A leucine with a glutamate on either side sits on a helix of our target, an aspartyl protease from Bacteroidales. This greasy side chain among acids, together with a neighboring loop, marks the site for a 64-residue minibinder. Every structure and binding effect here is computed, not measured.

The target, possibly one domain of the protein: MRYLFPILFLLGISISSCNQAKDKYDPYNTGTSNDSTEITNSSYFEIDFKKTEANVKNIHVKLNDAIGYDALFDTGCSGMMISELEKAELLKSKTLTNADYVGESYVTLADGSVITHPVYNLRSVSVIDKNGITHTLNDIYVTVAENPEADVIIGNAVIDNLAKNSYTVDLKNKVIKFE

The starting binder: PEKILIYMNAKGDPILGESVEDPEEGRQRIARARRKGFQVKVFDGDDPAAYEIIAENEAELLRD

Folding the sequences together gives this model.
Amino acid sequence: MRYLFPILFLLGISISSCNQAKDKYDPYNTGTSNDSTEITNSSYFEIDFKKTEANVKNIHVKLNDAIGYDALFDTGCSGMMISELEKAELLKSKTLTNADYVGESYVTLADGSVITHPVYNLRSVSVIDKNGITHTLNDIYVTVAENPEADVIIGNAVIDNLAKNSYTVDLKNKVIKFE
Amino acid sequence: PEKILIYMNAKGDPILGESVEDPEEGRQRIARARRKGFQVKVFDGDDPAAYEIIAENEAELLRD
Repeated sequence: MRYLFPILFLLGISISSCNQAKDKYDPYNTGTSNDSTEITNSSYFEIDFKKTEANVKNIHVKLNDAIGYDALFDTGCSGMMISELEKAELLKSKTLTNADYVGESYVTLADGSVITHPVYNLRSVSVIDKNGITHTLNDIYVTVAENPEADVIIGNAVIDNLAKNSYTVDLKNKVIKFE
Repeated sequence: PEKILIYMNAKGDPILGESVEDPEEGRQRIARARRKGFQVKVFDGDDPAAYEIIAENEAELLRD
């Protein structure tokens, strides 16, 4: 077991940027990995979201066809993030392994210092739409935040691959429409 | 120093342990982890049961 140190988000500067490795060897680049599997289903679908007390939107995602988590829908984040807790749970269940480790990405803190976060390949990320149909992306890189209680975050690398053309947030019906 | 947090999955299996010295930080970590659906058990920092749980979890992770 590791001791975890306090993280710098205590200053309200919790996010310098949300980073995801772009390929297996280059953890400093952000954006879409060539390892991502595109959704070939171009049909319309809707996913329910829940608004938290922090006034952010959560959707439910399933990782590696094994464990579901509520994730923050965040278009200001380039990639996907989990915490040490989700990593530990996935490793414990053997649905993530050390062979899935890709490398390190870096995060610039508010004081200008740089720390690194591990990057793993998630074999799948899935959502279930309002009709009970599962939509799956394969081989998604995820960055592991050092803070074990940090949110699971779905950023643009996932969001932009769920939508073929656009997505719309319907505040009245509390759904996100993908098309 | 002086608490050990043992995080557990929904089934109660230990998955991660850490020490926390600041009581307010400990309370915040517990509340956030529970909101995410994890269980948390708190031990005094000198409790041998906490260290036995950590050691067994690490040994289990090293098995094939």

The leucine is the target's Leu85. Each trial makes two swaps in the parent sequence, the best binder so far. Swapped residues are always the binder's, and anything numbered above 64 is the target's.

## Trial 1: Arg29 and Phe38

Against the parent sequence, glutamate in place of Arg29 with asparagine in place of Phe38 likely loses on binding. Helix residue Arg29 forms a salt bridge with the target's Glu149, so glutamate sets acid against acid. In a binder loop, Phe38 covers Leu85, Glu86 and Glu89, whereas asparagine keeps Leu85, hydrogen-bonds to Glu89 and leaves Glu86. The binder shifts, and either swap could be responsible.

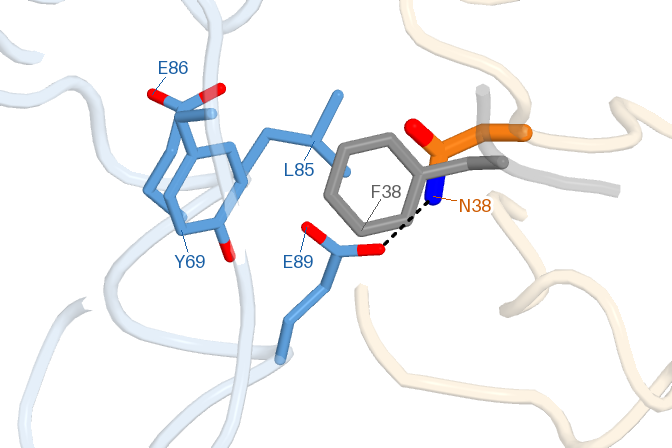
Asparagine in place of Phe38 near Leu85, Glu86 and Glu89, with the old side chain gray, the new one orange and target residues blue. Here and below, any dashes link polar atoms that lie close in one sampled model; a bond that most other predictions lack is treated as absent in the text.

## Trial 2: Glu25 and Asn57

Phenylalanine in place of Glu25 with aspartate in place of Asn57 is predicted to strongly disfavor binding. Position 25 has no lasting target contact either way. On the second helix, aspartate turns a hydrogen bond with Lys92 into a salt bridge. That sounds attractive, but the binder moves and the backbone of its Pro14 loses a hydrogen bond to the same lysine.

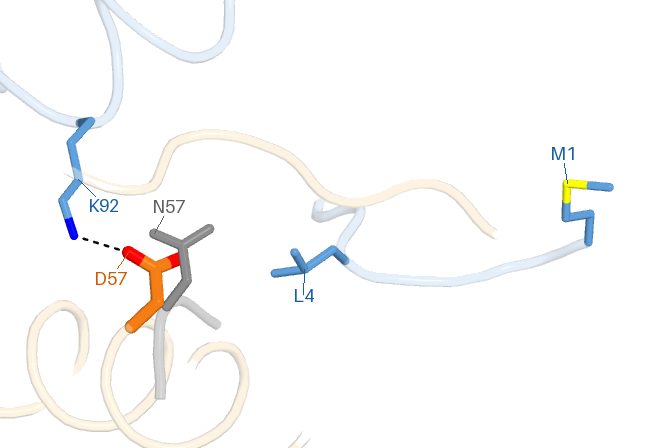
Aspartate in place of Asn57, with the target's Lys92.

## Trial 3: Lys36 and Phe38

In predicted binding, isoleucine in place of Lys36 with tyrosine in place of Phe38 is a step backward. From the first helix, Lys36 makes a salt bridge with Glu86 and hydrogen-bonds to Ser83 and the backbone of Pro148 and Ala150. Isoleucine has no amine for these jobs and only grazes Glu86. Tyrosine adds hydrogen bonds to Glu86 and Glu89, and the binder's Arg32 takes up the loop backbone in a shifted pose, apparently without making up the difference.

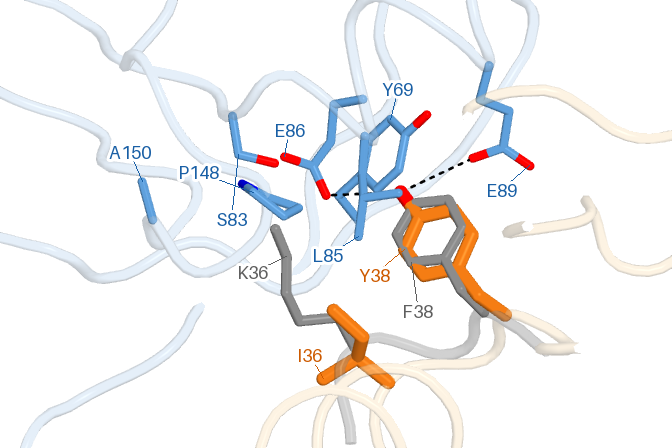
Isoleucine in place of Lys36 and tyrosine in place of Phe38, with the target's Ser83, Glu86 and Glu89.

## Trial 4: Ala33 and Asn57

Arginine in place of Ala33 with glutamine in place of Asn57 likely loses heavily on binding. In the parent sequence, helix residue Ala33 lies just within reach of Leu85 and Glu149. Arginine may be too large there, but the modelled complex is too uncertain to read new contacts from.

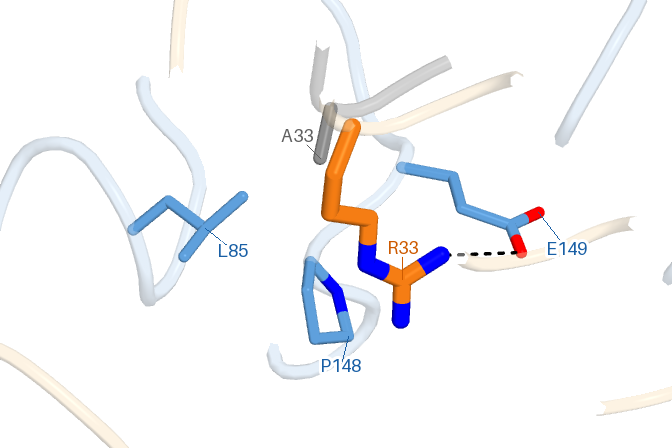
Arginine in place of Ala33, with the target's Leu85 and Glu149.

## Trial 5: Ile15 and Glu58

Applied to the parent sequence, methionine in place of Ile15 with phenylalanine in place of Glu58 sharply disfavors predicted binding. Methionine keeps the strand's packing against Ala88, Glu89 and Lys92, and position 58 stays off the target. Yet the binder shifts, and its Asn57 and Glu60 both release Lys92. Rigid, branched isoleucine may seat the strand better.

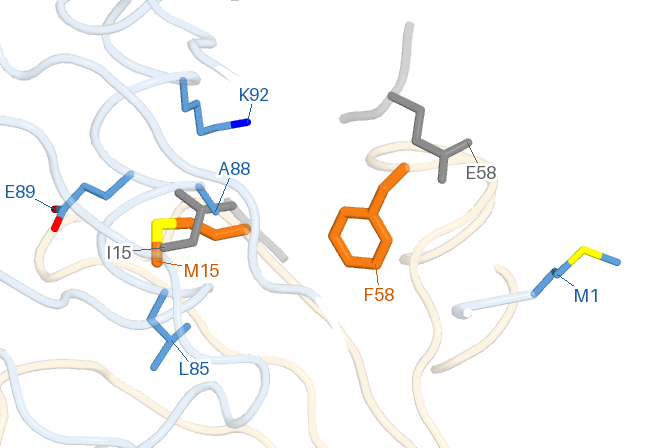
Methionine in place of Ile15 and phenylalanine in place of Glu58, with the target's Ala88, Glu89 and Lys92.

## Trial 6: Ile54 and Glu58

For predicted binding, leucine in place of Ile54 with tyrosine in place of Glu58 is neither a gain nor a loss. Neither the helix position nor the loop position holds a target contact, before or after. An aromatic ring seems tolerable at 58, which points suspicion in trial 5 toward the methionine. The parent sequence stays.

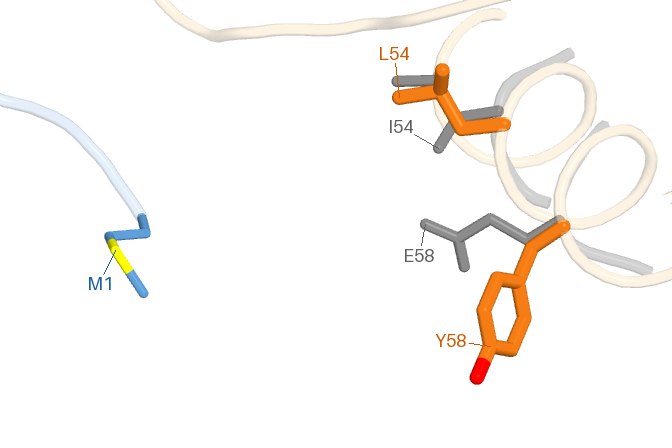
Leucine in place of Ile54 and tyrosine in place of Glu58, with the target's Met1.

## Trial 7: Glu58 and Leu61

Against the parent sequence, arginine in place of Glu58 with alanine in place of Leu61 likely loses on binding. Position 58 again makes no steady contact. Strand residue Leu61 rests against Lys92, whose long carbon stem suits a hydrophobic partner, while alanine merely brushes Lys94. That lost packing is a plausible cause.

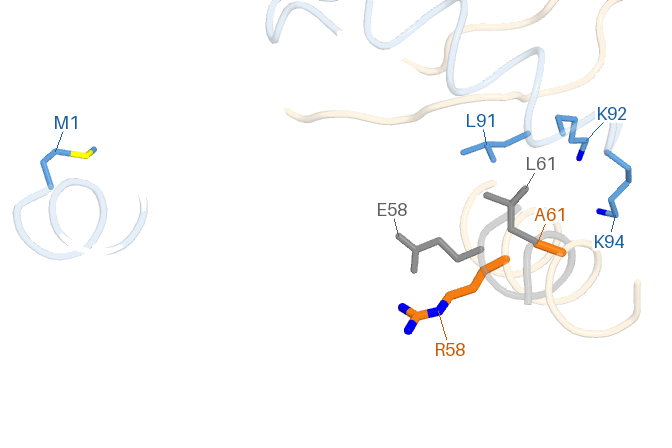
Arginine in place of Glu58 and alanine in place of Leu61, with the target's Lys92 and Lys94.

## Trial 8: Ile15 and Ser19

Glutamate in place of Ile15 with phenylalanine in place of Ser19 is expected to strongly disfavor binding. Position 19, on the same strand, remains clear of the target. The glutamate gives up packing on Ala88 and Lys92 and brings a negative charge close to Glu89. Repulsion may explain why the binder moves, pulling its Phe38 off Glu86.

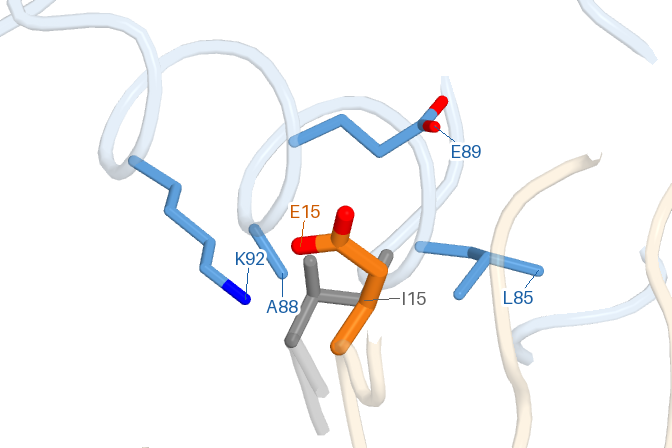
Glutamate in place of Ile15, with the target's Ala88, Glu89 and Lys92.

## Trial 9: Ser19 and Phe38

In modelled binding, threonine in place of Ser19 with methionine in place of Phe38 is a long step backward. Threonine, like serine, has no steady partner. Methionine keeps Leu85 but loses Glu86 and Glu89, suggesting that a broad ring covers this helix better than a thin chain.

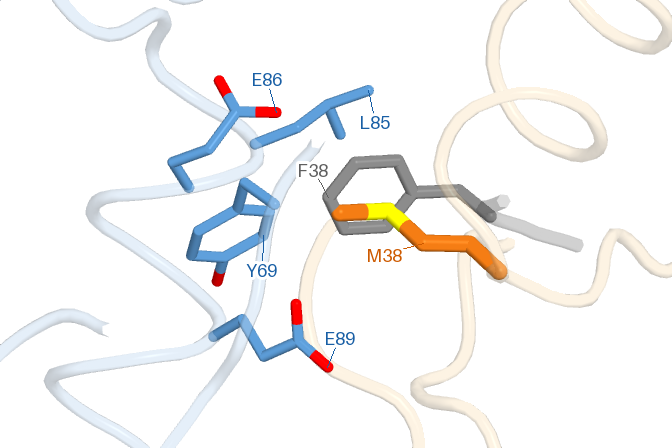
Methionine in place of Phe38, with the target's Leu85, Glu86 and Glu89.

## Trial 10: Ala33 and Lys36

Glycine in place of Ala33 with methionine in place of Lys36 likely loses by a wide margin on binding. No reliable arrangement of the complex emerges, so explanations are tentative. Glycine tends to loosen helices, and methionine has lysine's reach without the charged tip that engages Ser83 and Glu86.

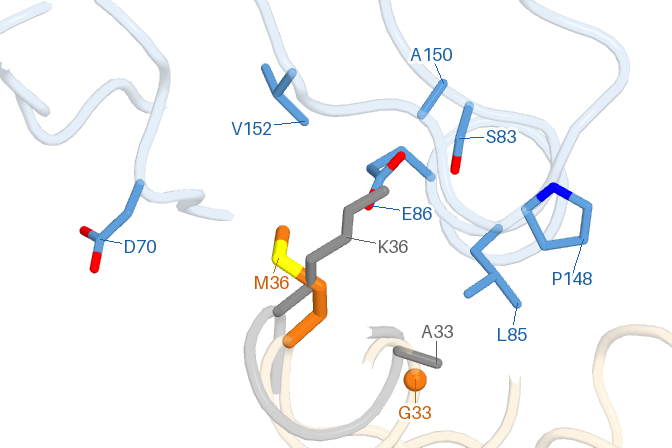
Glycine in place of Ala33 and methionine in place of Lys36, with the target's Ser83, Leu85 and Glu86.

## Trial 11: Lys36 and Leu61

Applied to the parent sequence, isoleucine in place of Lys36 with methionine in place of Leu61 strongly disfavors predicted binding. Lysine's polar network disappears again, and methionine packs against Leu91 instead of Lys92. The binder's Arg32 reaches the loop backbone as in trial 3, but seems a poor stand-in. In the shifted pose, Phe38 also leaves Glu86.

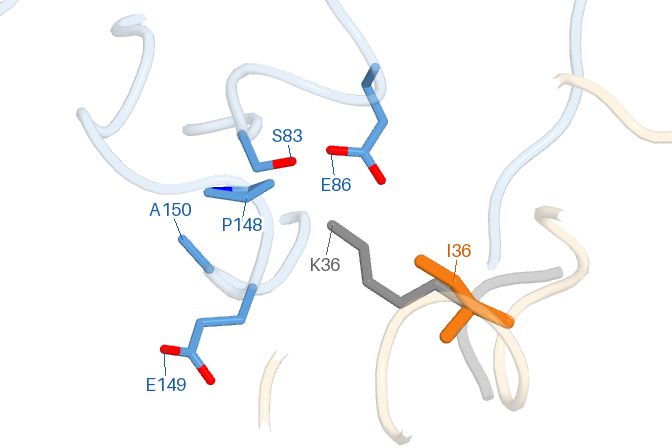
Isoleucine in place of Lys36, with the target's Ser83, Glu86, Pro148 and Ala150.

## Trial 12: Leu16 and Phe38

For predicted binding, tyrosine in place of Leu16 with methionine in place of Phe38 is a setback. Tyrosine preserves the strand's packing on Glu84 and Leu85 and adds Pro148, though the binder's Lys36 loses its hydrogen bond there. Methionine again holds only Leu85. The drop is smaller than in trial 9, so tyrosine need not be harmful.

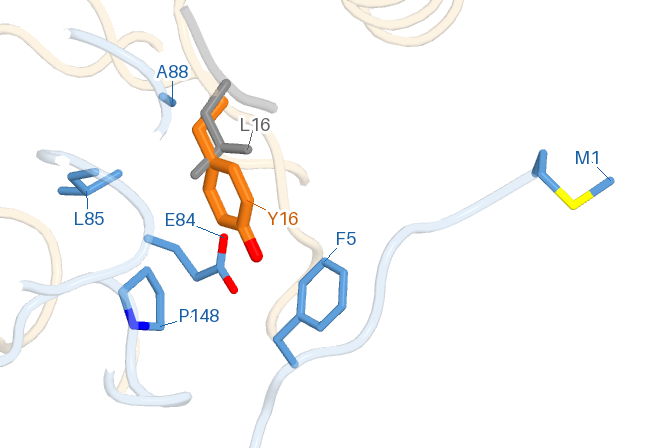
Tyrosine in place of Leu16, with the target's Glu84, Leu85 and Pro148.

## Trial 13: Arg29 and Glu60

Against the parent sequence, lysine in place of both Arg29 and Glu60 likely loses on binding. Lys29 retains the packing and salt bridge with Glu149. At loop position 60, a salt bridge with Lys92 becomes a meeting of two positive charges. That repulsion may contribute, though the pose also moves.

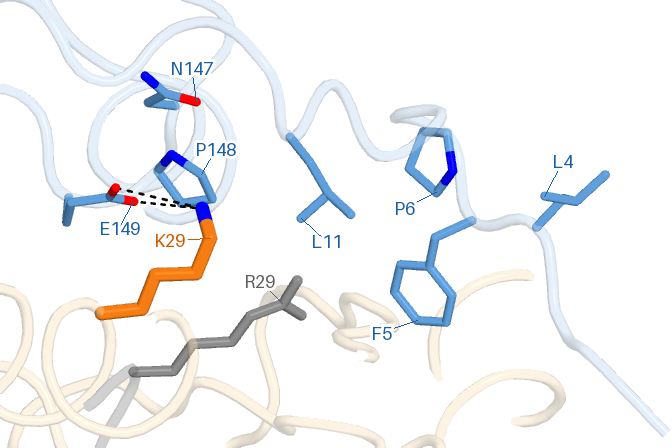
Lysine in place of Arg29, with the target's Asn147, Pro148 and Glu149.

## Trial 14: Asp13 and Leu61

Tyrosine in place of Asp13 with phenylalanine in place of Leu61 is predicted to disfavor binding. Loop residue Asp13 skims Lys92 and Leu61 packs against it, but neither new ring finds a steady partner. The binder's Pro14 loses its backbone hydrogen bond too, so a looser hold on Lys92 may be the cost.

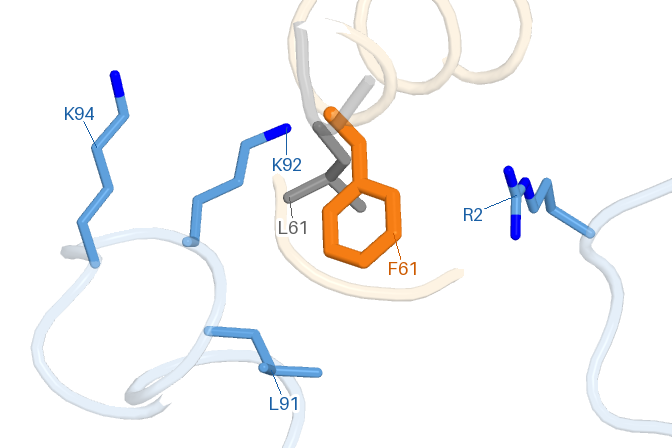
Phenylalanine in place of Leu61, with the target's Leu91, Lys92 and Lys94.

## Trial 15: Asn9 and Glu18

In predicted binding, threonine in place of Asn9 with leucine in place of Glu18 is an improvement. The local contacts hardly explain it: position 9 still packs on Glu89, and 18 still grazes Pro148. Elsewhere, the binder's Tyr7 gains Glu149, Leu16 trades Glu84 for Pro148, and Lys36 loses its bond to Pro148. Threonine suits strands, and shedding an acid may help near an acidic site. Both swaps enter the parent sequence.

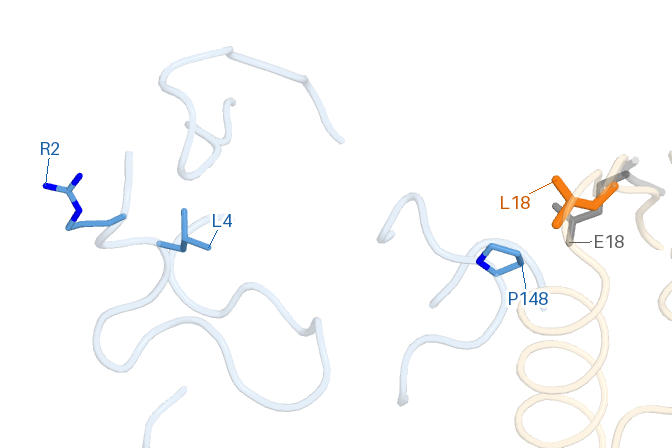
Leucine in place of Glu18, with the target's Pro148.

## Trial 16: Tyr51 and Ala59

Against the updated parent sequence, arginine in place of Tyr51 with leucine in place of Ala59 likely wins on binding. Helix position 51 stays off the target, and loop residue Leu59 only just reaches Lys92. The binder's Leu62 gains packing on Glu84, and Leu16 returns there from Pro148. Meanwhile Glu60 loses its Lys92 salt bridge and ends up near the like-charged Glu84. The new packing may outweigh that cost. Both swaps are carried forward.

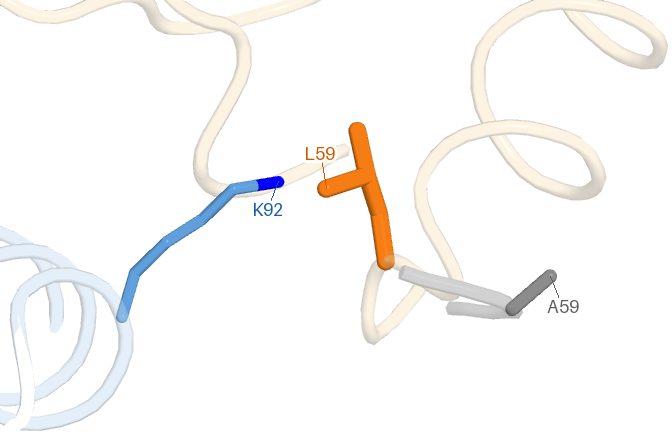
Leucine in place of Ala59 near the target's Lys92, with the old binder laid onto the new pose.

## Trial 17: Leu16 and Arg29

Alanine in place of Leu16 with lysine in place of Arg29 is expected to strongly disfavor binding. Alanine gives up the packing on Glu84 and Leu85, leaving only glancing contact with Leu85 and Ala88. Lysine keeps the Glu149 salt bridge, but not arginine's packing there or its hydrogen bond to Asn147. The binder's Tyr7 also releases Glu149. Both swaps plausibly contribute.

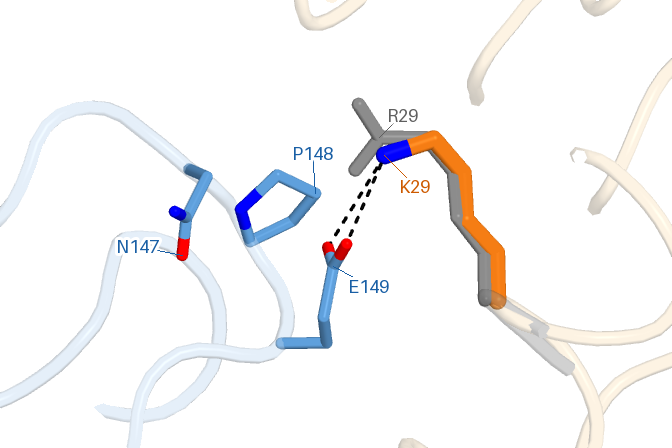
Lysine in place of Arg29, with the target's Asn147 and Glu149.

## What this target wants

The best design comes from trial 16 and carries Thr9, Leu18, Arg51 and Leu59. It is predicted to bind far better than the start, with a confidently modelled interface.

Its sequence: PEKILIYMTAKGDPILGLSVEDPEEGRQRIARARRKGFQVKVFDGDDPAAREIIAENELELLRD

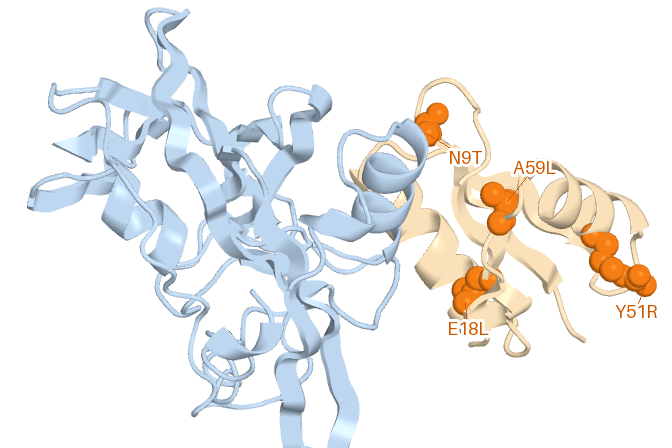
The final complex, with the target pale blue, the binder pale orange and side chains that differ from the start as orange spheres.

The predictions favor hydrophobic cover for the target's helix. The binder's Tyr7, Leu16 and Phe38 surround Leu85, Ile15 lies against Ala88, Glu89 and Lys92, and Leu62 packs on Glu84. Thr9 rests on Glu89, while the Pro14 backbone hydrogen-bonds to Lys92.

They also favor long, positive side chains facing the acids: Lys36 for Glu86, Ser83 and the loop backbone, and Arg29 and Arg32 for Glu149.

Because swaps come in pairs, individual credit is uncertain. Still, the predictions argue against acids at 15 or 29, hydrophobic replacements for Lys36, less bulk at 16 or 38, and disturbing Ala33. The predicted gains come with changes at the edge of the interface or away from it, leaving those central residues in place.